User: The target is a DUF1971 domain-containing protein from Sphingomonadaceae, possibly just one domain of it: MTVPIAERGPPLPSGARAYRRIGPFGADAIPAGLLRRHDLKEGAWGLLSVLAGSIRFHWDDETGGARLLKTGDTMLIPPCVPHHLERQGSVTIEIAFCAP

The starting design is a 77-residue minibinder: SEEELLEIASGYVHYLYQELPDELYERFGHRIYRKYEPIFARLVAELEEREGIERPSNEQRARIAAEAVRRIAAAAQ

In silico complex, binder last:
């Protein structure tokens, strides 16, 4: 639907498919581990979609940086790159995990 | 050391999200993660301590997480 925001690599491989989806989560239902520094396993990418509202996304690697994700945004999360989410108010998100 | 548990769990939590059996997700919905995250954190910390692991490799994390998920799945039945 939309092109994912790609701030870290590697990019999603050709032919990668979602093998698991979690959510949708409203603000109070977001799993606590997503709100703390974490990463994805080797070989797994995440596609974090904001379905409503907004949420702040933080990179916790050496480069760092943060941005506000708004309704309609999708963030690409590559394997092994630490990150976390920060609630700002109402939001609904879902996450697809993808692998080749 | 509640903060230590949360720190340890941060290196494992993606296995809970990605590997919990689909039938449990279907039964309990997304709230299953809120229910089992604290239990998962205790399990992975206990397994690290039992095996004397301080800085687990990715292979060690996968093995420990799989055992923790297995115990959660059994308890949820």
């Amino acid at each position: 639907m939309t092109v994912p925001i790609a701030e870290r690599g590697p990019p999603l491989p050709s032919g990668a498919r979602a093998y698991r989806r979690i959510g949708p989560f409203g603000a109070d239902a977001i799993p606590a581990g997503l709100l703390r520094r974490h990463d994805l396993k080797e070989g797994a990418w995440g596609l974090l979609s904001v379905l409503a509202g907004s949420i702040r996304f933080h990179w916790d690697d050496e480069t760092g940086g943060a941005r506000l994700l708004k309704t309609g945004d999708t963030m690409l999360i590559p394997p092994c790159v630490p990150h976390h989410l920060e609630r700002q108010g109402s939001v609904t998100i879902e996450i697809a995990f993808c692998a080749p | 050391s509640e903060e230590e548990l949360l720190e340890i769990a941060s290196g494992y939590v993606h296995y809970l999200y990605q590997e919990l059996p689909d039938e449990l997700y279907e039964r309990f919905g997304h709230r299953i993660y809120r229910k089992y995250e604290p239990i998962f954190a205790r399990l992975v910390a206990e397994l690290e301590e039992r095996e004397g692991i301080e800085r687990p490799s990715n292979e060690q994390r996968a093995r420990i997480a799989a055992e923790a998920v297995r115990r959660i799945a059994a308890a949820a039945q």

How does it sit on the target?

Expert: The structures and outcomes discussed here are all computed, with each design judged at its predicted interface rather than measured.

On binder helix 1, Y17 nestles among target I22, P31, L34 and F97, while H14, Y15 and E19 gather around target K41. Binder D22, on helix 2, forms a salt bridge with target R20. On helix 3, Y33 lies against target I22, F25 and P31, and binder R34 and E37 hydrogen-bond to the target's backbone.

User: What does H30F+E37H do?

Expert: This candidate scores below the parent sequence, the best design so far, which stays in place. Binder H30, in a loop, rests on target F25, and E37 hydrogen-bonds to the backbone of target A32 and G33. Disturbing those bonds could be costly, but the candidate cannot be placed reliably, so its new contacts are unknown.

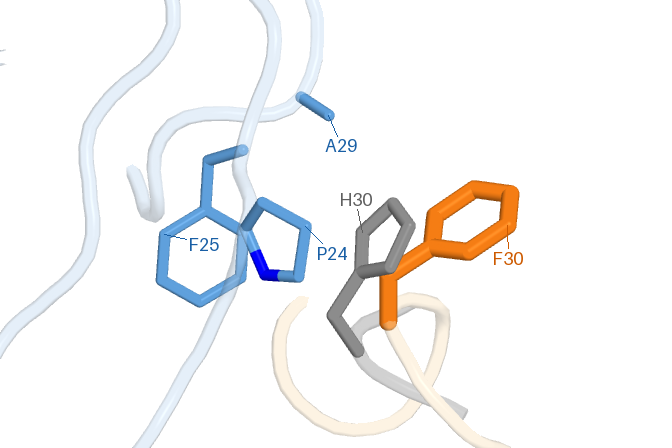
H30F beside target P24, F25 and A29, with the old side chain gray, the new one orange and target residues blue. Each close-up shows one of several predicted models, with close polar atoms joined by dashes; some don't hold up in repeat predictions, and the text doesn't count them.

User: What about L6Y+Y15Q?

Expert: The pair is predicted to be deleterious and is dropped. On binder helix 1, L6 leans on target R36 and Y15 on target K41, whose long side chains offer some nonpolar surface. The candidate's placement is too uncertain to show what tyrosine and glutamine do instead.

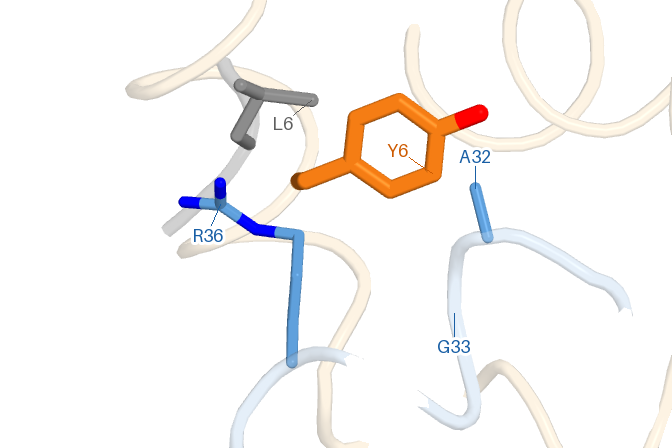
L6Y with target A32, G33 and R36.

User: How does H14I+Q18E fare?

Expert: It scores far above the parent sequence, and both edits carry forward. On helix 1, H14 hydrogen-bonds to the backbone of target D39. I14 gives up that bond and sits against target L40 and F97, a plausible match for a branched hydrocarbon. E18 keeps glutamine's hydrogen bond to target Y19, adds a backbone hydrogen bond with target R20, and uses its new charge in a salt bridge with target K41, replacing the one from binder E19. The edits arrive together, so neither can claim the gain alone.

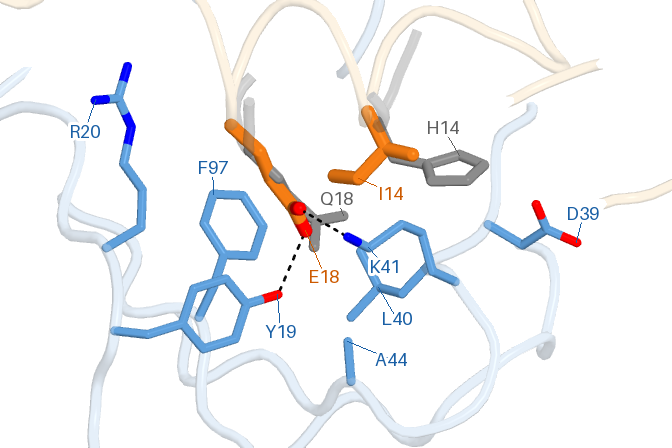
H14I+Q18E among target Y19, R20, D39, L40, K41 and F97.

User: And Y17W+E48V?

Expert: This candidate is predicted to be strongly deleterious and is set aside. Binder Y17 combines ring packing with a hydrogen bond to the backbone of target G33. W17 still meets target I22 and L34 but loses that bond and the contacts with target P31 and F97, suggesting that the larger ring fits poorly. Binder position 48, on helix 3, has no lasting target contact with either side chain, though an indirect effect is possible.

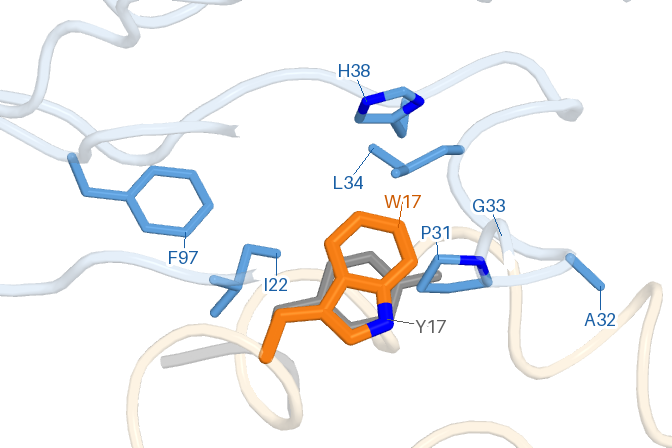
Y17W among target I22, P31, G33, L34 and F97.

User: What happens with E18W+L20E?

Expert: It scores far below the parent sequence, which is retained. Tryptophan cannot reproduce binder E18's salt bridge with target K41, and L20E puts a charge in the loop whose backbone bonds to target R20. Either could matter, but there is no dependable model of this complex.

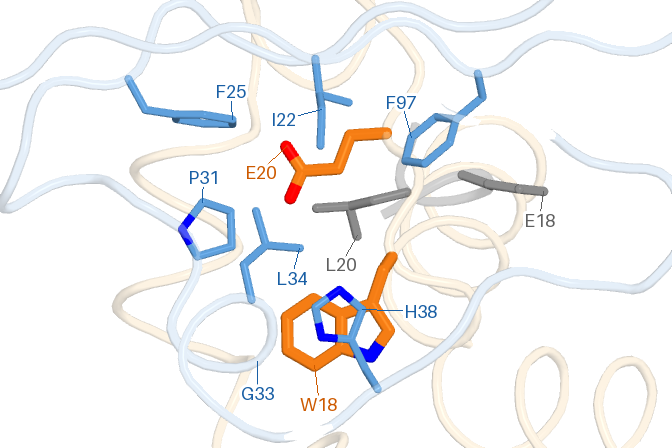
E18W+L20E laid onto the parent sequence's pose, with target I22, F25, P31, L34 and F97.

User: How about L6Q+V13I?

Expert: These helix 1 edits are predicted to be neutral and are not adopted. Q6 swaps leucine's packing against target R36 for a hydrogen bond to it. Binder V13 rests on target G33, whereas I13 only grazes target G33 and H38, so the extra bulk seems to find little to hold.

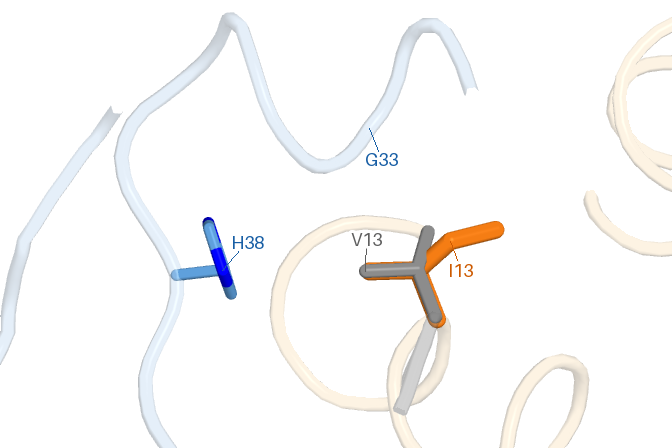
V13I beside target G33 and H38.

User: What does L5A+H30Q do?

Expert: It is predicted to be beneficial and becomes the parent sequence. Binder Q30 preserves histidine's contact with target F25, reaches target A29 and hydrogen-bonds to the backbone of target G26. Binder Y25 also gains contacts with target P24 and F25. A flexible amide plausibly suits this target loop's exposed backbone. Neither leucine nor alanine at binder position 5 steadily touches the target, but a contribution from L5A cannot be excluded.

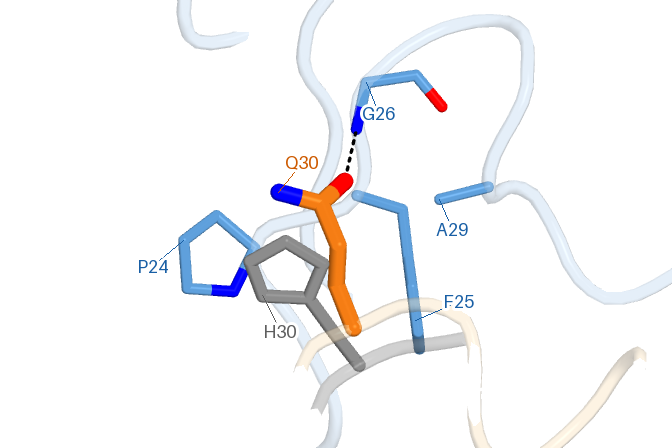
H30Q beside target P24, F25, G26 and A29.

User: And Y17L+Y25H?

Expert: The candidate scores below the new parent sequence and is dropped. L17 preserves most of tyrosine's nonpolar contacts but has no hydroxyl to bond to target G33. On helix 2, Y25 hydrogen-bonds to the backbone of target G23 and P24, while H25 merely brushes target G23. Both tyrosines appear useful for their polar tips as well as their rings, though their effects are not separated.

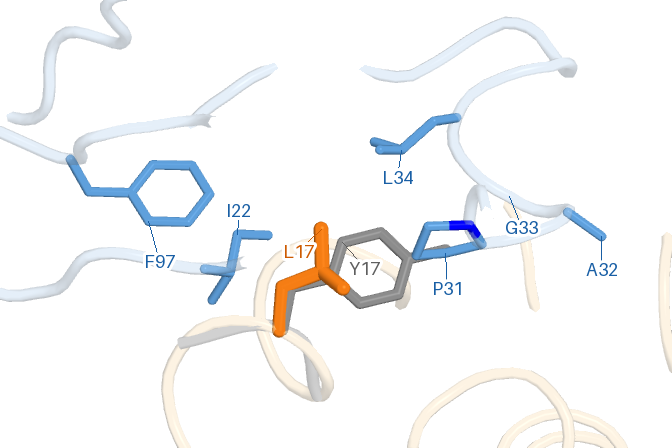
Y17L among target I22, P31, G33, L34 and F97.

User: What is the outcome of S10A+E37Y?

Expert: It is predicted to be strongly deleterious, so neither edit stays. Binder S10 only skims target R37 and H38, whereas E37 bonds to the backbone of target A32 and G33 and now pairs with target R36. Losing the carboxylate is a plausible cause, but the prediction does not settle on a binding arrangement.

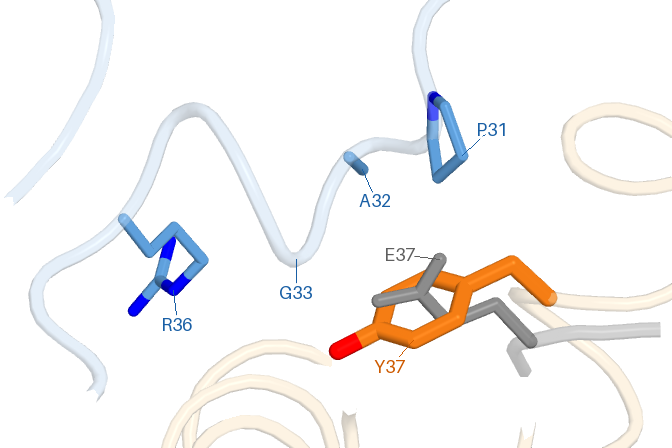
E37Y with target P31, A32, G33 and R36.

User: How does R34I+E37G compare?

Expert: It scores far below the parent sequence and is discarded. Binder R34 hydrogen-bonds to the backbone of target D28 and I30, much as E37 does at target A32 and G33. Neither I34 nor G37 maintains a target contact. The binder shifts, and its Y17 loses contact with target L34 and F97, suggesting that these polar links from helix 3 help position the wider interface.

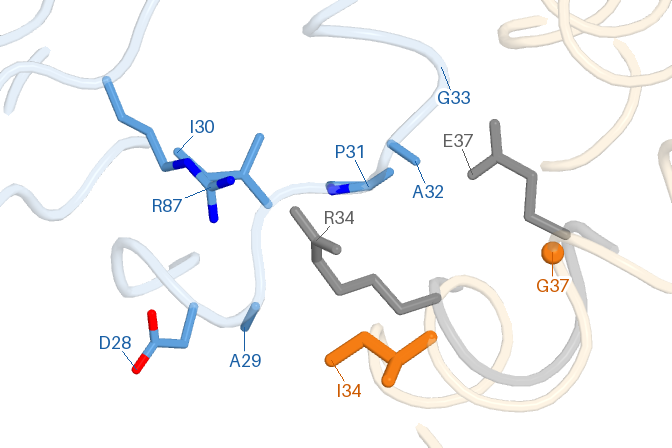
R34I+E37G with target D28, A29, I30, A32 and G33.

User: What about I14H+Y33Q?

Expert: The pair is predicted to be strongly deleterious and is left behind. Binder Y33 covers target I22, F25 and P31 and hydrogen-bonds to target R20. Q33 sustains none of this, and the binder moves. H14 keeps isoleucine's contacts with target L40 and F97 and adds a bond to target Y19, so the missing aromatic ring is the more visible explanation, without being an isolated one.

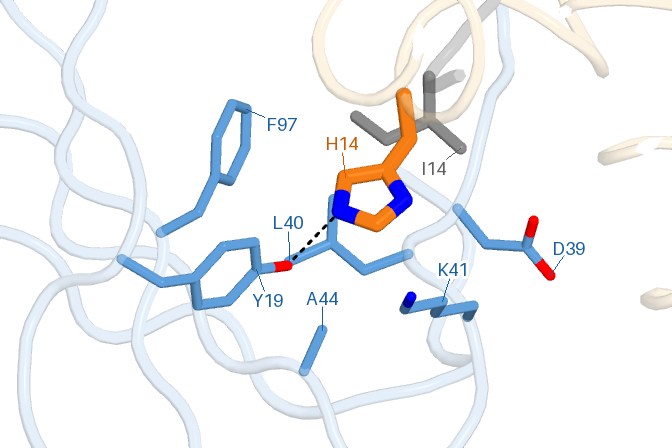
I14H among target Y19, L40, K41 and F97.

User: And L20V+R34T?

Expert: The parent sequence scores far above this candidate and stays. V20 preserves the binder loop's backbone bond to target R20. T34 still touches target A29 but loses arginine's bonds to target D28 and I30, probably for lack of reach. Removing a positive charge near target R87 might seem helpful, yet any such relief does not rescue the pair.

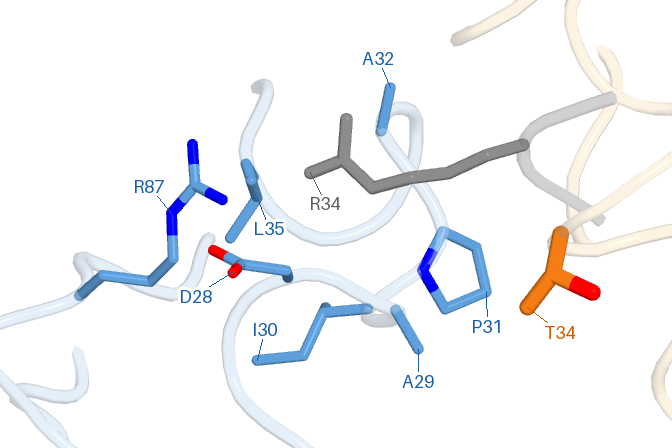
R34T with target D28, A29, I30 and R87.

User: What happens with V13L+Q30Y?

Expert: It scores far below the parent sequence and is not kept. L13 retains valine's contact with target G33 and adds target H38. Y30, however, loses glutamine's bond to target G26 and only glances off target P24, F25 and A29. Binder Y17 also loses its bond to target G33, so the cost may be spread across the interface.

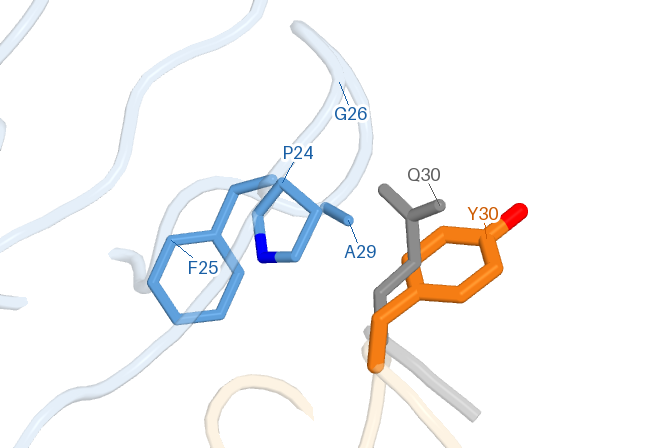
Q30Y beside target P24, F25, G26 and A29.

User: How does Q30Y+R31F fare?

Expert: It too is predicted to be strongly deleterious and is dropped. Here Y30 does lie against target G23, P24 and F25, but again lacks the bond to target G26. On helix 3, F31 keeps contact with target A29 while losing arginine's bond to the backbone of target D28. Aromatic packing appears to be a poor substitute for these hydrogen bonds.

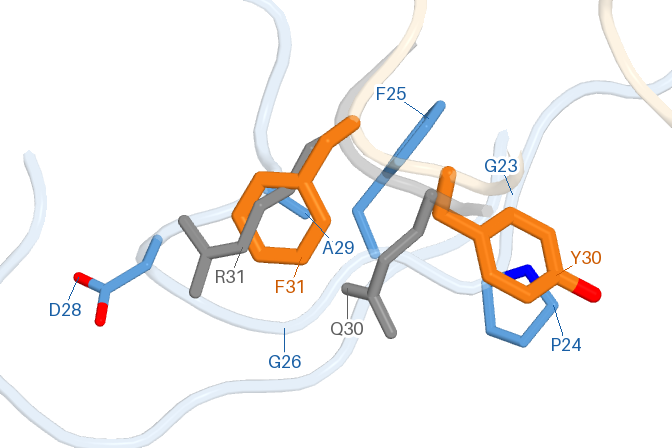
Q30Y+R31F with target G23, P24, F25, G26, D28 and A29.

User: What about Q30R+E37L?

Expert: This candidate scores far below the parent sequence, which stands. It replaces the amide that bonds to target G26 and the carboxylate that engages target A32, G33 and R36. Leucine's side chain cannot make such polar links, but without a trustworthy placement the cause remains open.

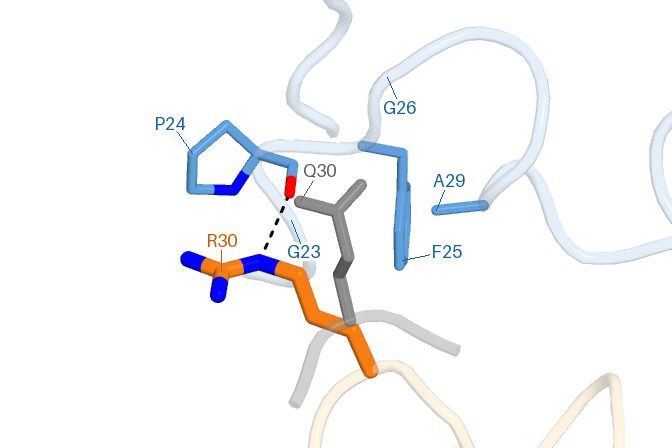
Q30R beside target P24, F25, G26 and A29.

User: And V13S+E37G?

Expert: The edits are predicted to be strongly deleterious and are not retained. Serine offers less nonpolar surface where binder V13 meets target G33. Glycine removes the salt bridge to target R36 and may loosen helix 3. These are chemical inferences, since the modelled complex is unreliable.

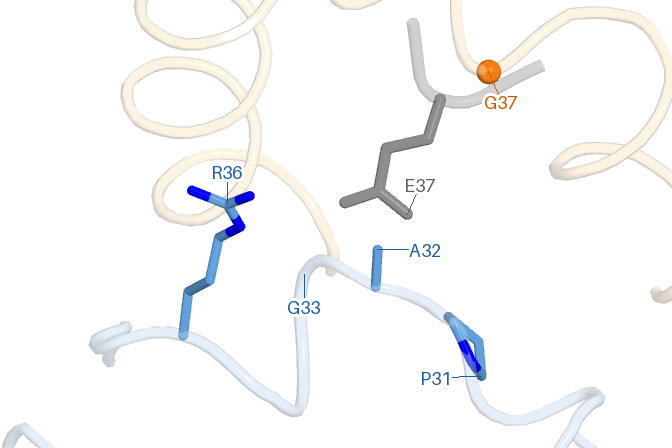
E37G with target P31, A32, G33 and R36.

User: Which design comes out best?

Expert: The one carrying L5A+H14I+Q18E+H30Q, which scores far above the starting design and has a confidently predicted interface: SEEEALEIASGYVIYLYEELPDELYERFGQRIYRKYEPIFARLVAELEEREGIERPSNEQRARIAAEAVRRIAAAAQ

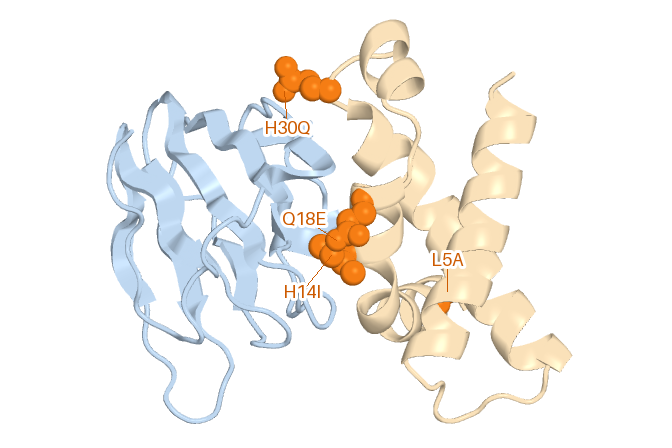
The whole final complex, with the target pale blue, the binder pale orange and side chains that differ from the start as orange spheres.

User: What does this target want from a binder?

Expert: The predictions favor a nonpolar center surrounded by hydrogen bonds to the target's backbone, although paired edits make each position's preference an inference. At the center, binder Y17 and Y33 supply rings for the patch around target I22 and P31, plus hydroxyls for target G33 and R20. On helix 1, the favored pairing is branched, nonpolar I14 against target L40 and F97 with acidic E18 beside target K41.

Along the target backbone from G23 to G33, the predictions favor binder Y25's hydroxyl, Q30's amide, the long donors R31 and R34, and E37's carboxylate, which also pairs with target R36. Every candidate that replaces E37 scores below its parent sequence. The predictions also weigh against tryptophan or leucine at binder position 17, shorter side chains at 34, and phenylalanine, tyrosine or arginine at 30. Around this rim, they favor keeping hydrogen bonds over trading them for bulk.